User: What surface does this nanobody cover on its target, ribosomal protein S7 from Eimeriidae?

Target sequence: MYSLNSLIYFLLIKKLIKSGIQQKSIMIKKQLLLLTKNNNILLYAILKLIIPITFKIKKIGNIIYQIPVIAHYYKSINLAIIWLIKAAKLKSFNKMSFIKALYLECYDVLKKQGVAYNYKQQYIKKALTNRIFIYLISLKK

Starting nanobody: EVQLVESGGGLVQAGGSLRLSCVASGIDGKLDWMAWYRQPPGNERDWVATILGKAIHEADSVKGRFTVSRDNAKNTLYLQMNSLEPEDTATYYCWDFDRDIWGQGTLVTVSS

Co-folded model of the target and the binder:
Amino acid sequence: MYSLNSLIYFLLIKKLIKSGIQQKSIMIKKQLLLLTKNNNILLYAILKLIIPITFKIKKIGNIIYQIPVIAHYYKSINLAIIWLIKAAKLKSFNKMSFIKALYLECYDVLKKQGVAYNYKQQYIKKALTNRIFIYLISLKK
Amino acid sequence: EVQLVESGGGLVQAGGSLRLSCVASGIDGKLDWMAWYRQPPGNERDWVATILGKAIHEADSVKGRFTVSRDNAKNTLYLQMNSLEPEDTATYYCWDFDRDIWGQGTLVTVSS
């Protein structure tokens, strides 16, 4: 039986490898395992960041529209993880390890604060602004 | 060589309080990312609370009853345990995440 924590650990490791944070990866894997096994902060932060919305690109004439649509939940989880990694990278400048930055960012997200949570808020604003274009999905080009 | 030594455990009746200490020696910096774990008799080690900088996060089972704090002038991590229940009976360990070292533990027994 697999858990949501195991899925999150796997997805996070996969994204870290793709983003070039694989140096010292053995230590990072150990620290991530310890962070996910006995402490649910990462899981709770991701749950706070999930939004079931993505954008479909539709070009009509010379105008490009970004139309909000329902996203599959695995896509929503991936986006939340991307936001956490991006925020942790920014926070890790100047002497803070990536794992500490990730933990602190998760802590801020739980308080509805921090860079990753701000990414979610901006994403929601974009979805609300572009909602008026939903009817364009039904148009054929 | 870095060592963590827990103290303050003992026998206490349900509803009582204890304050655990974890003193670090031989470190060349400050305590930053620290945690408390506990191991109930015959069970696996469970996470209790973590502190990193000013960020504090407790397990749901102890939230509101336990308080973690740190005094870097004394290189000491504390766990204030209030409203103790028999289920809190365990050996309590401190852990330094940055240095990946554990203390030897201090036994807390909560009688009914």

Reply: It covers helices and an adjoining loop, where the target's Leu34, Tyr103, Leu104 and Tyr107 lie among charged and polar residues such as Lys30, Asn39 and Lys100. Numbering is sequential along each chain and follows no antibody scheme. The structures and effects on binding are a model's predictions, presumably sensible but not measured.

User: The first step is W33F. What does it do?

Reply: The binder's Trp33, in CDR1, rests against the target's Ile99, Lys100 and Tyr103. With phenylalanine, computed binding goes up, and this becomes the template, the design that further substitutions build on. Phe33 keeps the Lys100 and Tyr103 contacts, while new hydrogen bonds form elsewhere to the target's Tyr103 and Asn40. The smaller ring may let neighboring CDR2 settle closer.

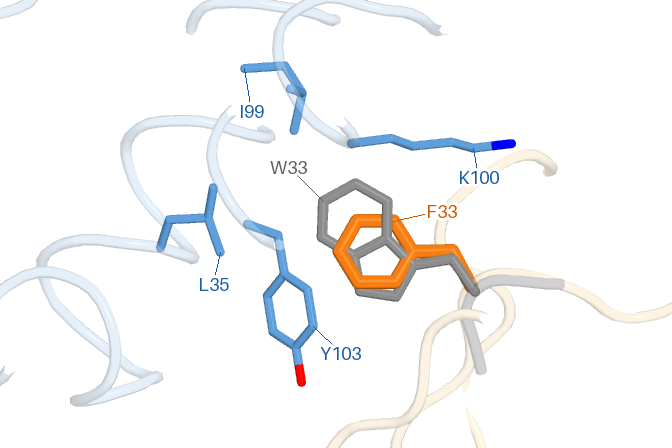
W33F, with the old side chain gray, the new one orange, and target residues Leu35, Ile99, Lys100 and Tyr103 blue. Only one of the repeated predictions is pictured each time, with dashes for its possible hydrogen bonds; the text follows the consensus of the predictions, so the two can differ.

User: What about A55W, in CDR2?

Reply: Ala55 touches the target's Tyr107 and shares a backbone hydrogen bond with its Tyr103. The substitution is predicted to diminish binding, so the template stays. Trp55 lies against the target's Met96 and Leu104 in a shifted pose that loses contacts with Asn38 and Asn39. In this setting, accommodating the large ring seems to pull the binder off that loop.

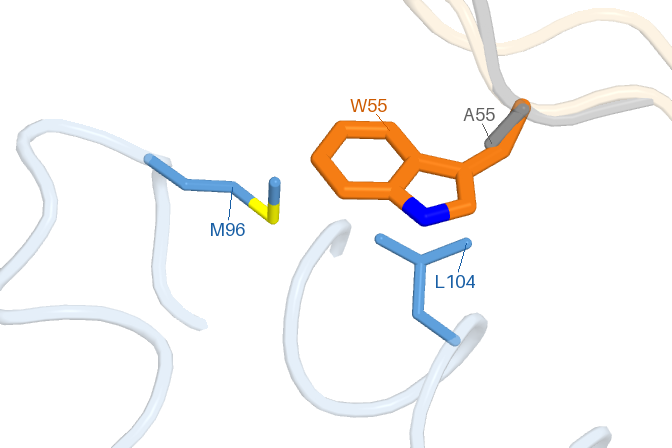
A55W beside target Met96 and Leu104, with the old binder laid onto the new pose.

User: How does T50K fare?

Reply: Thr50, in CDR2, hydrogen-bonds to the target's Asn39 and meets its Tyr103 through packing and a backbone hydrogen bond. Computed binding drops sharply, and threonine stays. No reliable pose emerges, perhaps because a long, charged side chain cannot fit this spot.

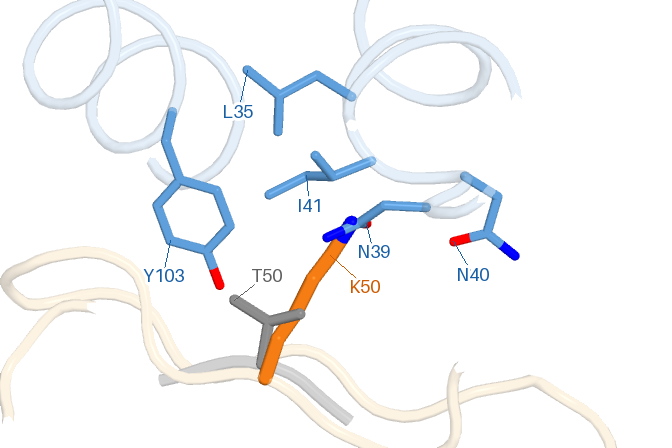
T50K laid onto the earlier pose, near target Asn39, Ile41 and Tyr103.

User: And I56W?

Reply: Ile56, in CDR2, only grazes the target's Tyr103 and Tyr107. Tryptophan lowers computed binding and is not kept. It skims the same tyrosines just as lightly, so the contacts don't explain the loss.

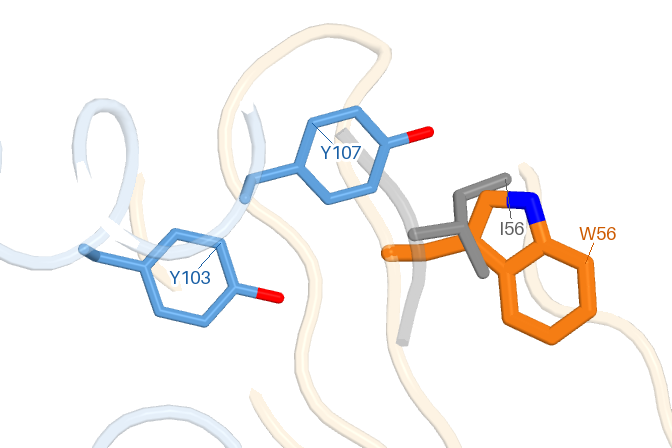
I56W beside target Tyr103 and Tyr107.

User: What happens with F33G, T50P and D98F together?

Reply: Phe33 lies against the target's Lys100 and Tyr103, Thr50 links its Asn39 and Tyr103, and Asp98 in CDR3 forms a salt bridge with its Lys100. Computed binding goes down, and the template stands. The binder docks differently: Gly33 has no consistent partner, Pro50 meets the target's Pro52 and Ile70, and Phe98 its Ile53, Ala127, Leu128 and Arg131. Removing a ring, a hydroxyl and a charge probably undermines the original site, though no one substitution can be blamed.

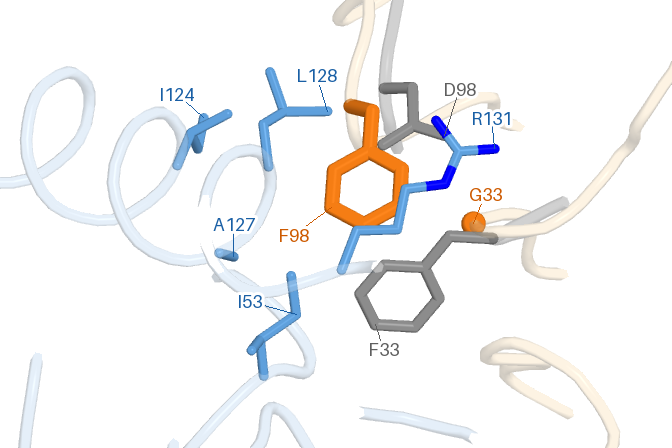
D98F and F33G with target Ile53, Ala127, Leu128 and Arg131, the old binder laid onto the new pose.

User: What does T50M do by itself?

Reply: It replaces the threonine bonded to the target's Asn39 and Tyr103 with a flexible, uncharged residue. This is predicted to diminish binding greatly and is dropped. The binder cannot be placed with confidence, which suggests that lysine's charge is not the only problem here.

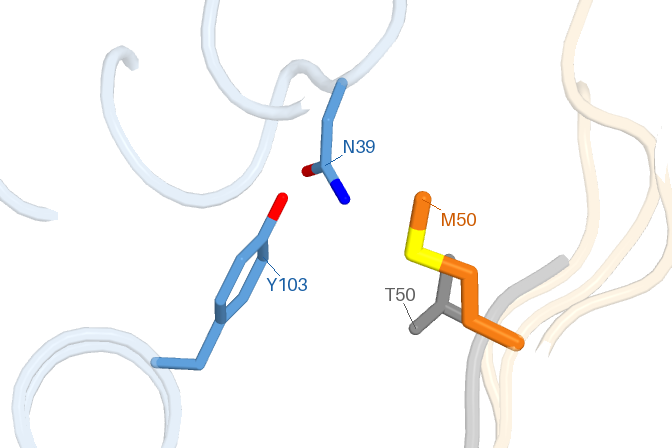
T50M beside target Asn39 and Tyr103.

User: And T50I?

Reply: Isoleucine branches like the threonine it replaces beside the target's Asn39 and Tyr103. Again computed binding falls steeply, with no dependable pose, so Thr50 remains. Lysine, methionine and isoleucine are all larger and lack the hydroxyl, so the position probably needs small size, that polar group, or both.

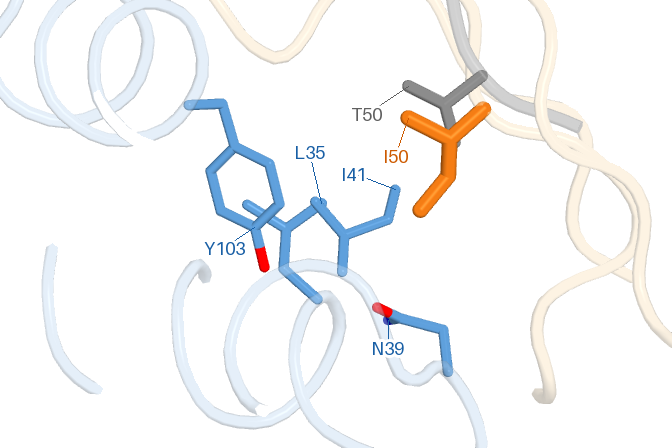
T50I among target Leu35, Asn39, Ile41 and Tyr103.

User: The next step combines G53K, A55W and W95Y. What follows?

Reply: Gly53 in CDR2 has no lasting contact, Ala55 meets the target's Tyr103 and Tyr107, and Trp95 in CDR3 leans on its Leu34. The trio is predicted to boost binding and enters the template.

In a shifted pose, Lys53 lies along the target's Leu104, Trp55 covers its Tyr107 and Lys111, and Tyr95 keeps Leu34 while hydrogen-bonding to Gln31. In the binder's framework, Tyr37 gains a hydrogen bond to the target's Leu34 backbone and Glu44 a salt bridge to its Lys37. Hydrogen bonds to the target's Asn39, Asn40 and Tyr44 disappear. Credit cannot be divided, but Trp55 finds different partners than when introduced alone, so its value appears to depend on context.

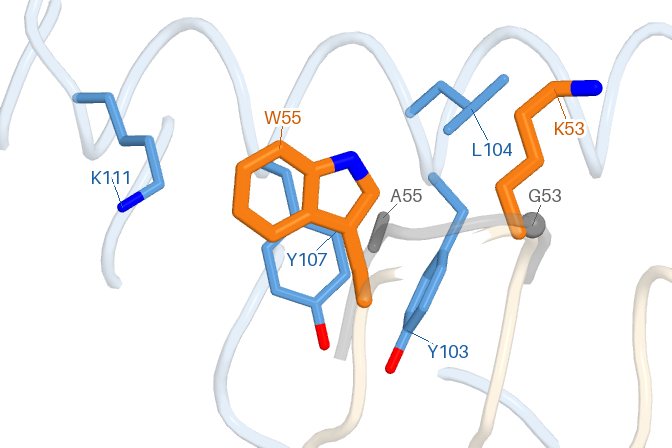
A55W and G53K beside target Tyr103, Leu104, Tyr107 and Lys111.

User: What about D32Y, L52I and D100T?

Reply: The binder's Asp32, in CDR1, pairs with the target's Lys100, and its Asp100, in CDR3, pairs with Lys30 and touches Met27. Leu52 in CDR2 contacts the target's Lys100, Tyr103 and Leu104. Computed binding declines, so none is adopted. Both salt bridges vanish: Tyr32 merely brushes Lys100, and Thr100 retains only Met27. Ile52 loses Lys100, and the binder's Lys53 leaves Leu104. Lost charge pairing is a plausible cause.

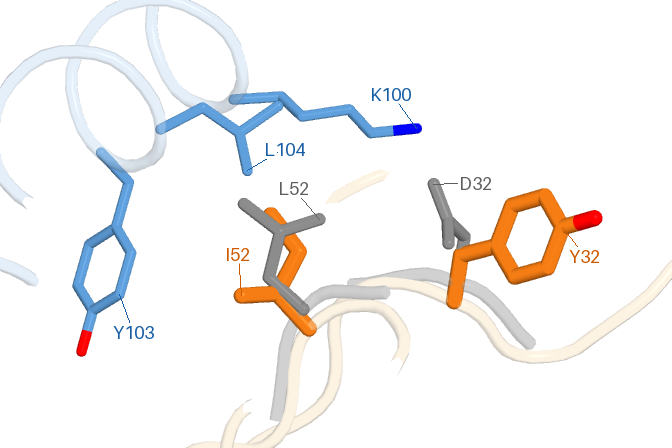
L52I and D32Y beside target Lys100, Tyr103 and Leu104.

User: And L52I alone?

Reply: Leu52 again starts against the target's Lys100, Tyr103 and Leu104. Computed binding is essentially unchanged, and the template keeps leucine. Ile52 holds Tyr103 and Leu104, apparently enough hydrophobic contact. That points to one or both aspartate substitutions as the likely cost in the previous step.

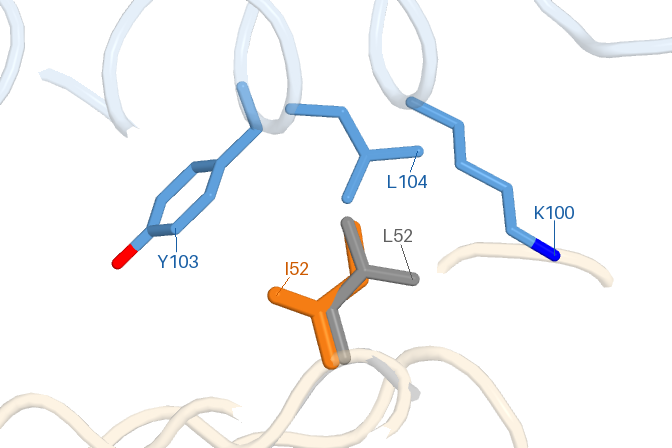
L52I beside target Lys100, Tyr103 and Leu104.

User: How does H57N turn out?

Reply: His57, in CDR2, makes only glancing contact with the target's Asn39, Ile41, Tyr103 and Tyr107. Computed binding rises, and Asn57 joins the template. It hydrogen-bonds to Asn39 and nestles against Ile41, while the binder's Phe33 picks up the target's Leu35. The compact amide probably fits beside the loop better than the ring does.

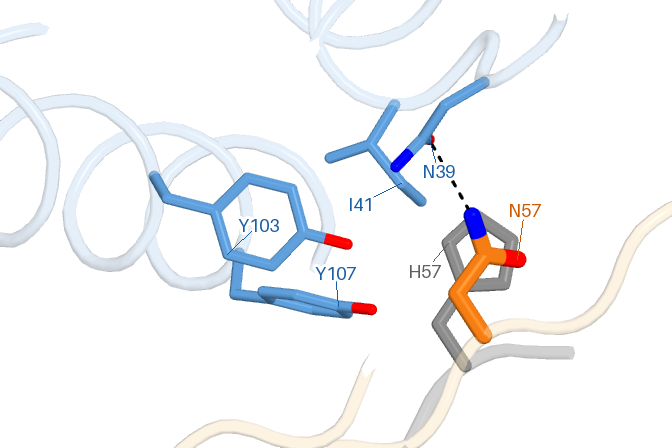
H57N among target Asn39, Ile41, Tyr103 and Tyr107.

User: What is the effect of Y95E?

Reply: Tyr95 hydrogen-bonds to the target's Gln31 and rests on its Leu34. Glutamate is predicted to diminish binding severely, so tyrosine stays. No trustworthy pose results. Tryptophan and tyrosine both offer Leu34 an aromatic face, whereas a carboxylate there would likely be costly to bury.

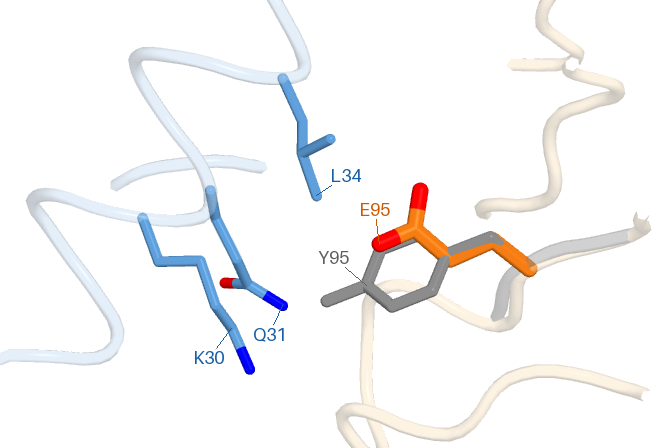
Y95E laid onto the earlier pose, near target Lys30, Gln31 and Leu34.

User: And W55V?

Reply: Trp55 spans the target's Tyr107 and Lys111. Valine sends computed binding down and is not carried forward. It reaches only Tyr107. The binder's Asn57 trades the target's Asn39 and Ile41 for Tyr103, and its Arg45 loses a backbone hydrogen bond to Lys37. In this template, the broad ring may help steady the whole pose.

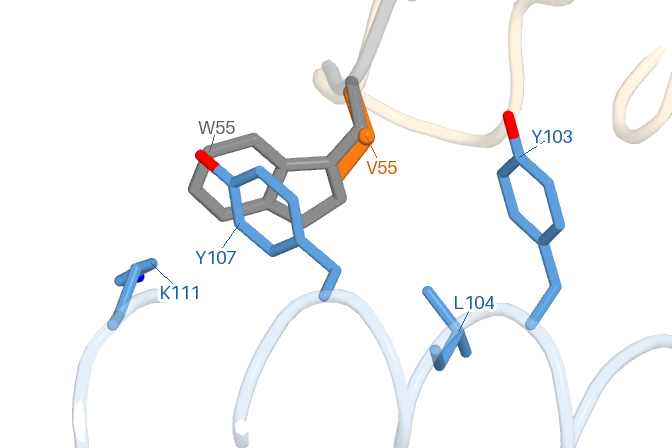
W55V beside target Tyr103, Leu104, Tyr107 and Lys111.

User: What does F97N do?

Reply: Phe97, in CDR3, presses against the target's Gln31 and Leu34, with a backbone hydrogen bond to Gln31. There is a large fall in computed binding, and the template is retained. Asn97 keeps the backbone bond but loses the packing, and the binder's Tyr95 loses its own bond to Gln31. The ring's nonpolar bulk therefore seems to be what matters.

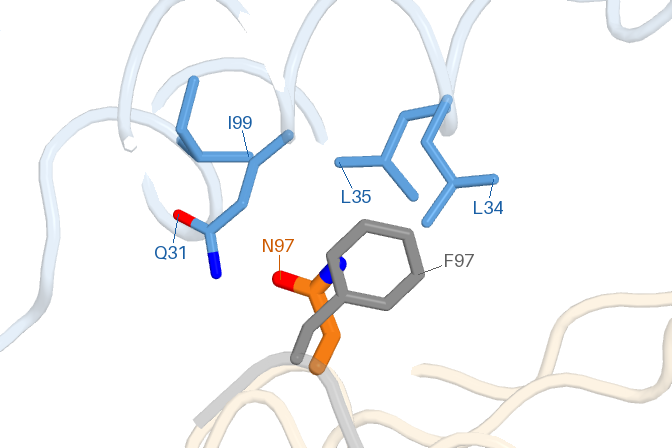
F97N among target Gln31, Leu34, Leu35 and Ile99.

User: And I56V?

Reply: Ile56 scarcely reaches the target's Tyr107. Computed binding holds about level, and isoleucine stays. Val56 is equally peripheral, which probably explains why trimming it matters little.

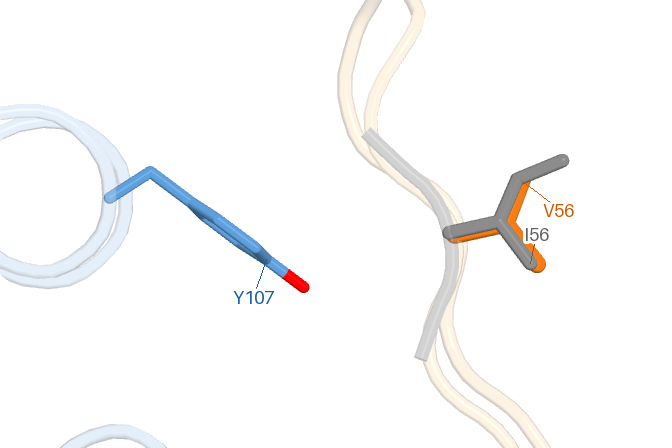
I56V beside target Tyr107.

User: Which design comes out best overall?

Reply: The template carrying W33F, G53K, A55W, H57N and W95Y, whose predicted binding is far above the start's, with a confidently modelled interface.

Final sequence: EVQLVESGGGLVQAGGSLRLSCVASGIDGKLDFMAWYRQPPGNERDWVATILKKWINEADSVKGRFTVSRDNAKNTLYLQMNSLEPEDTATYYCYDFDRDIWGQGTLVTVSS

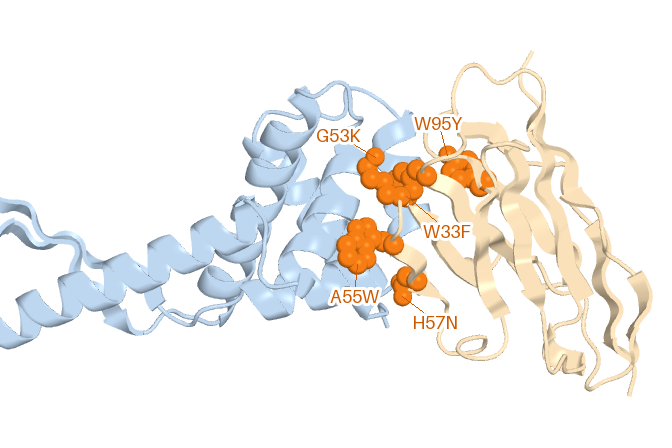
The final complex, with the target pale blue, the binder pale orange and side chains that differ from the start as orange spheres.

User: So what does this target want from a binder?

Reply: The predictions favor aromatic and hydrophobic cover over two helical patches. The binder's Tyr95 and Phe97 meet the target's Gln31 and Leu34, helped by framework Tyr37. Its Phe33, a leucine or isoleucine at 52, and Trp55 cover the stretch from the target's Ile99 to Lys111, although Trp55 is favored only in designs that also have Lys53 and Tyr95.

Between the patches, they favor compact polar residues, Thr50 and Asn57, near the target's Tyr103 and Asn39. Acidic binder residues meet the surrounding lysines: Asp32 and Asp98 pair with Lys100, Asp100 with Lys30, and Glu44 with Lys37.

They disfavor larger side chains at binder position 50, tryptophan at 56, trading the rings at 95 or 97 for small polar or charged groups, and removing Asp32 and Asp100 together.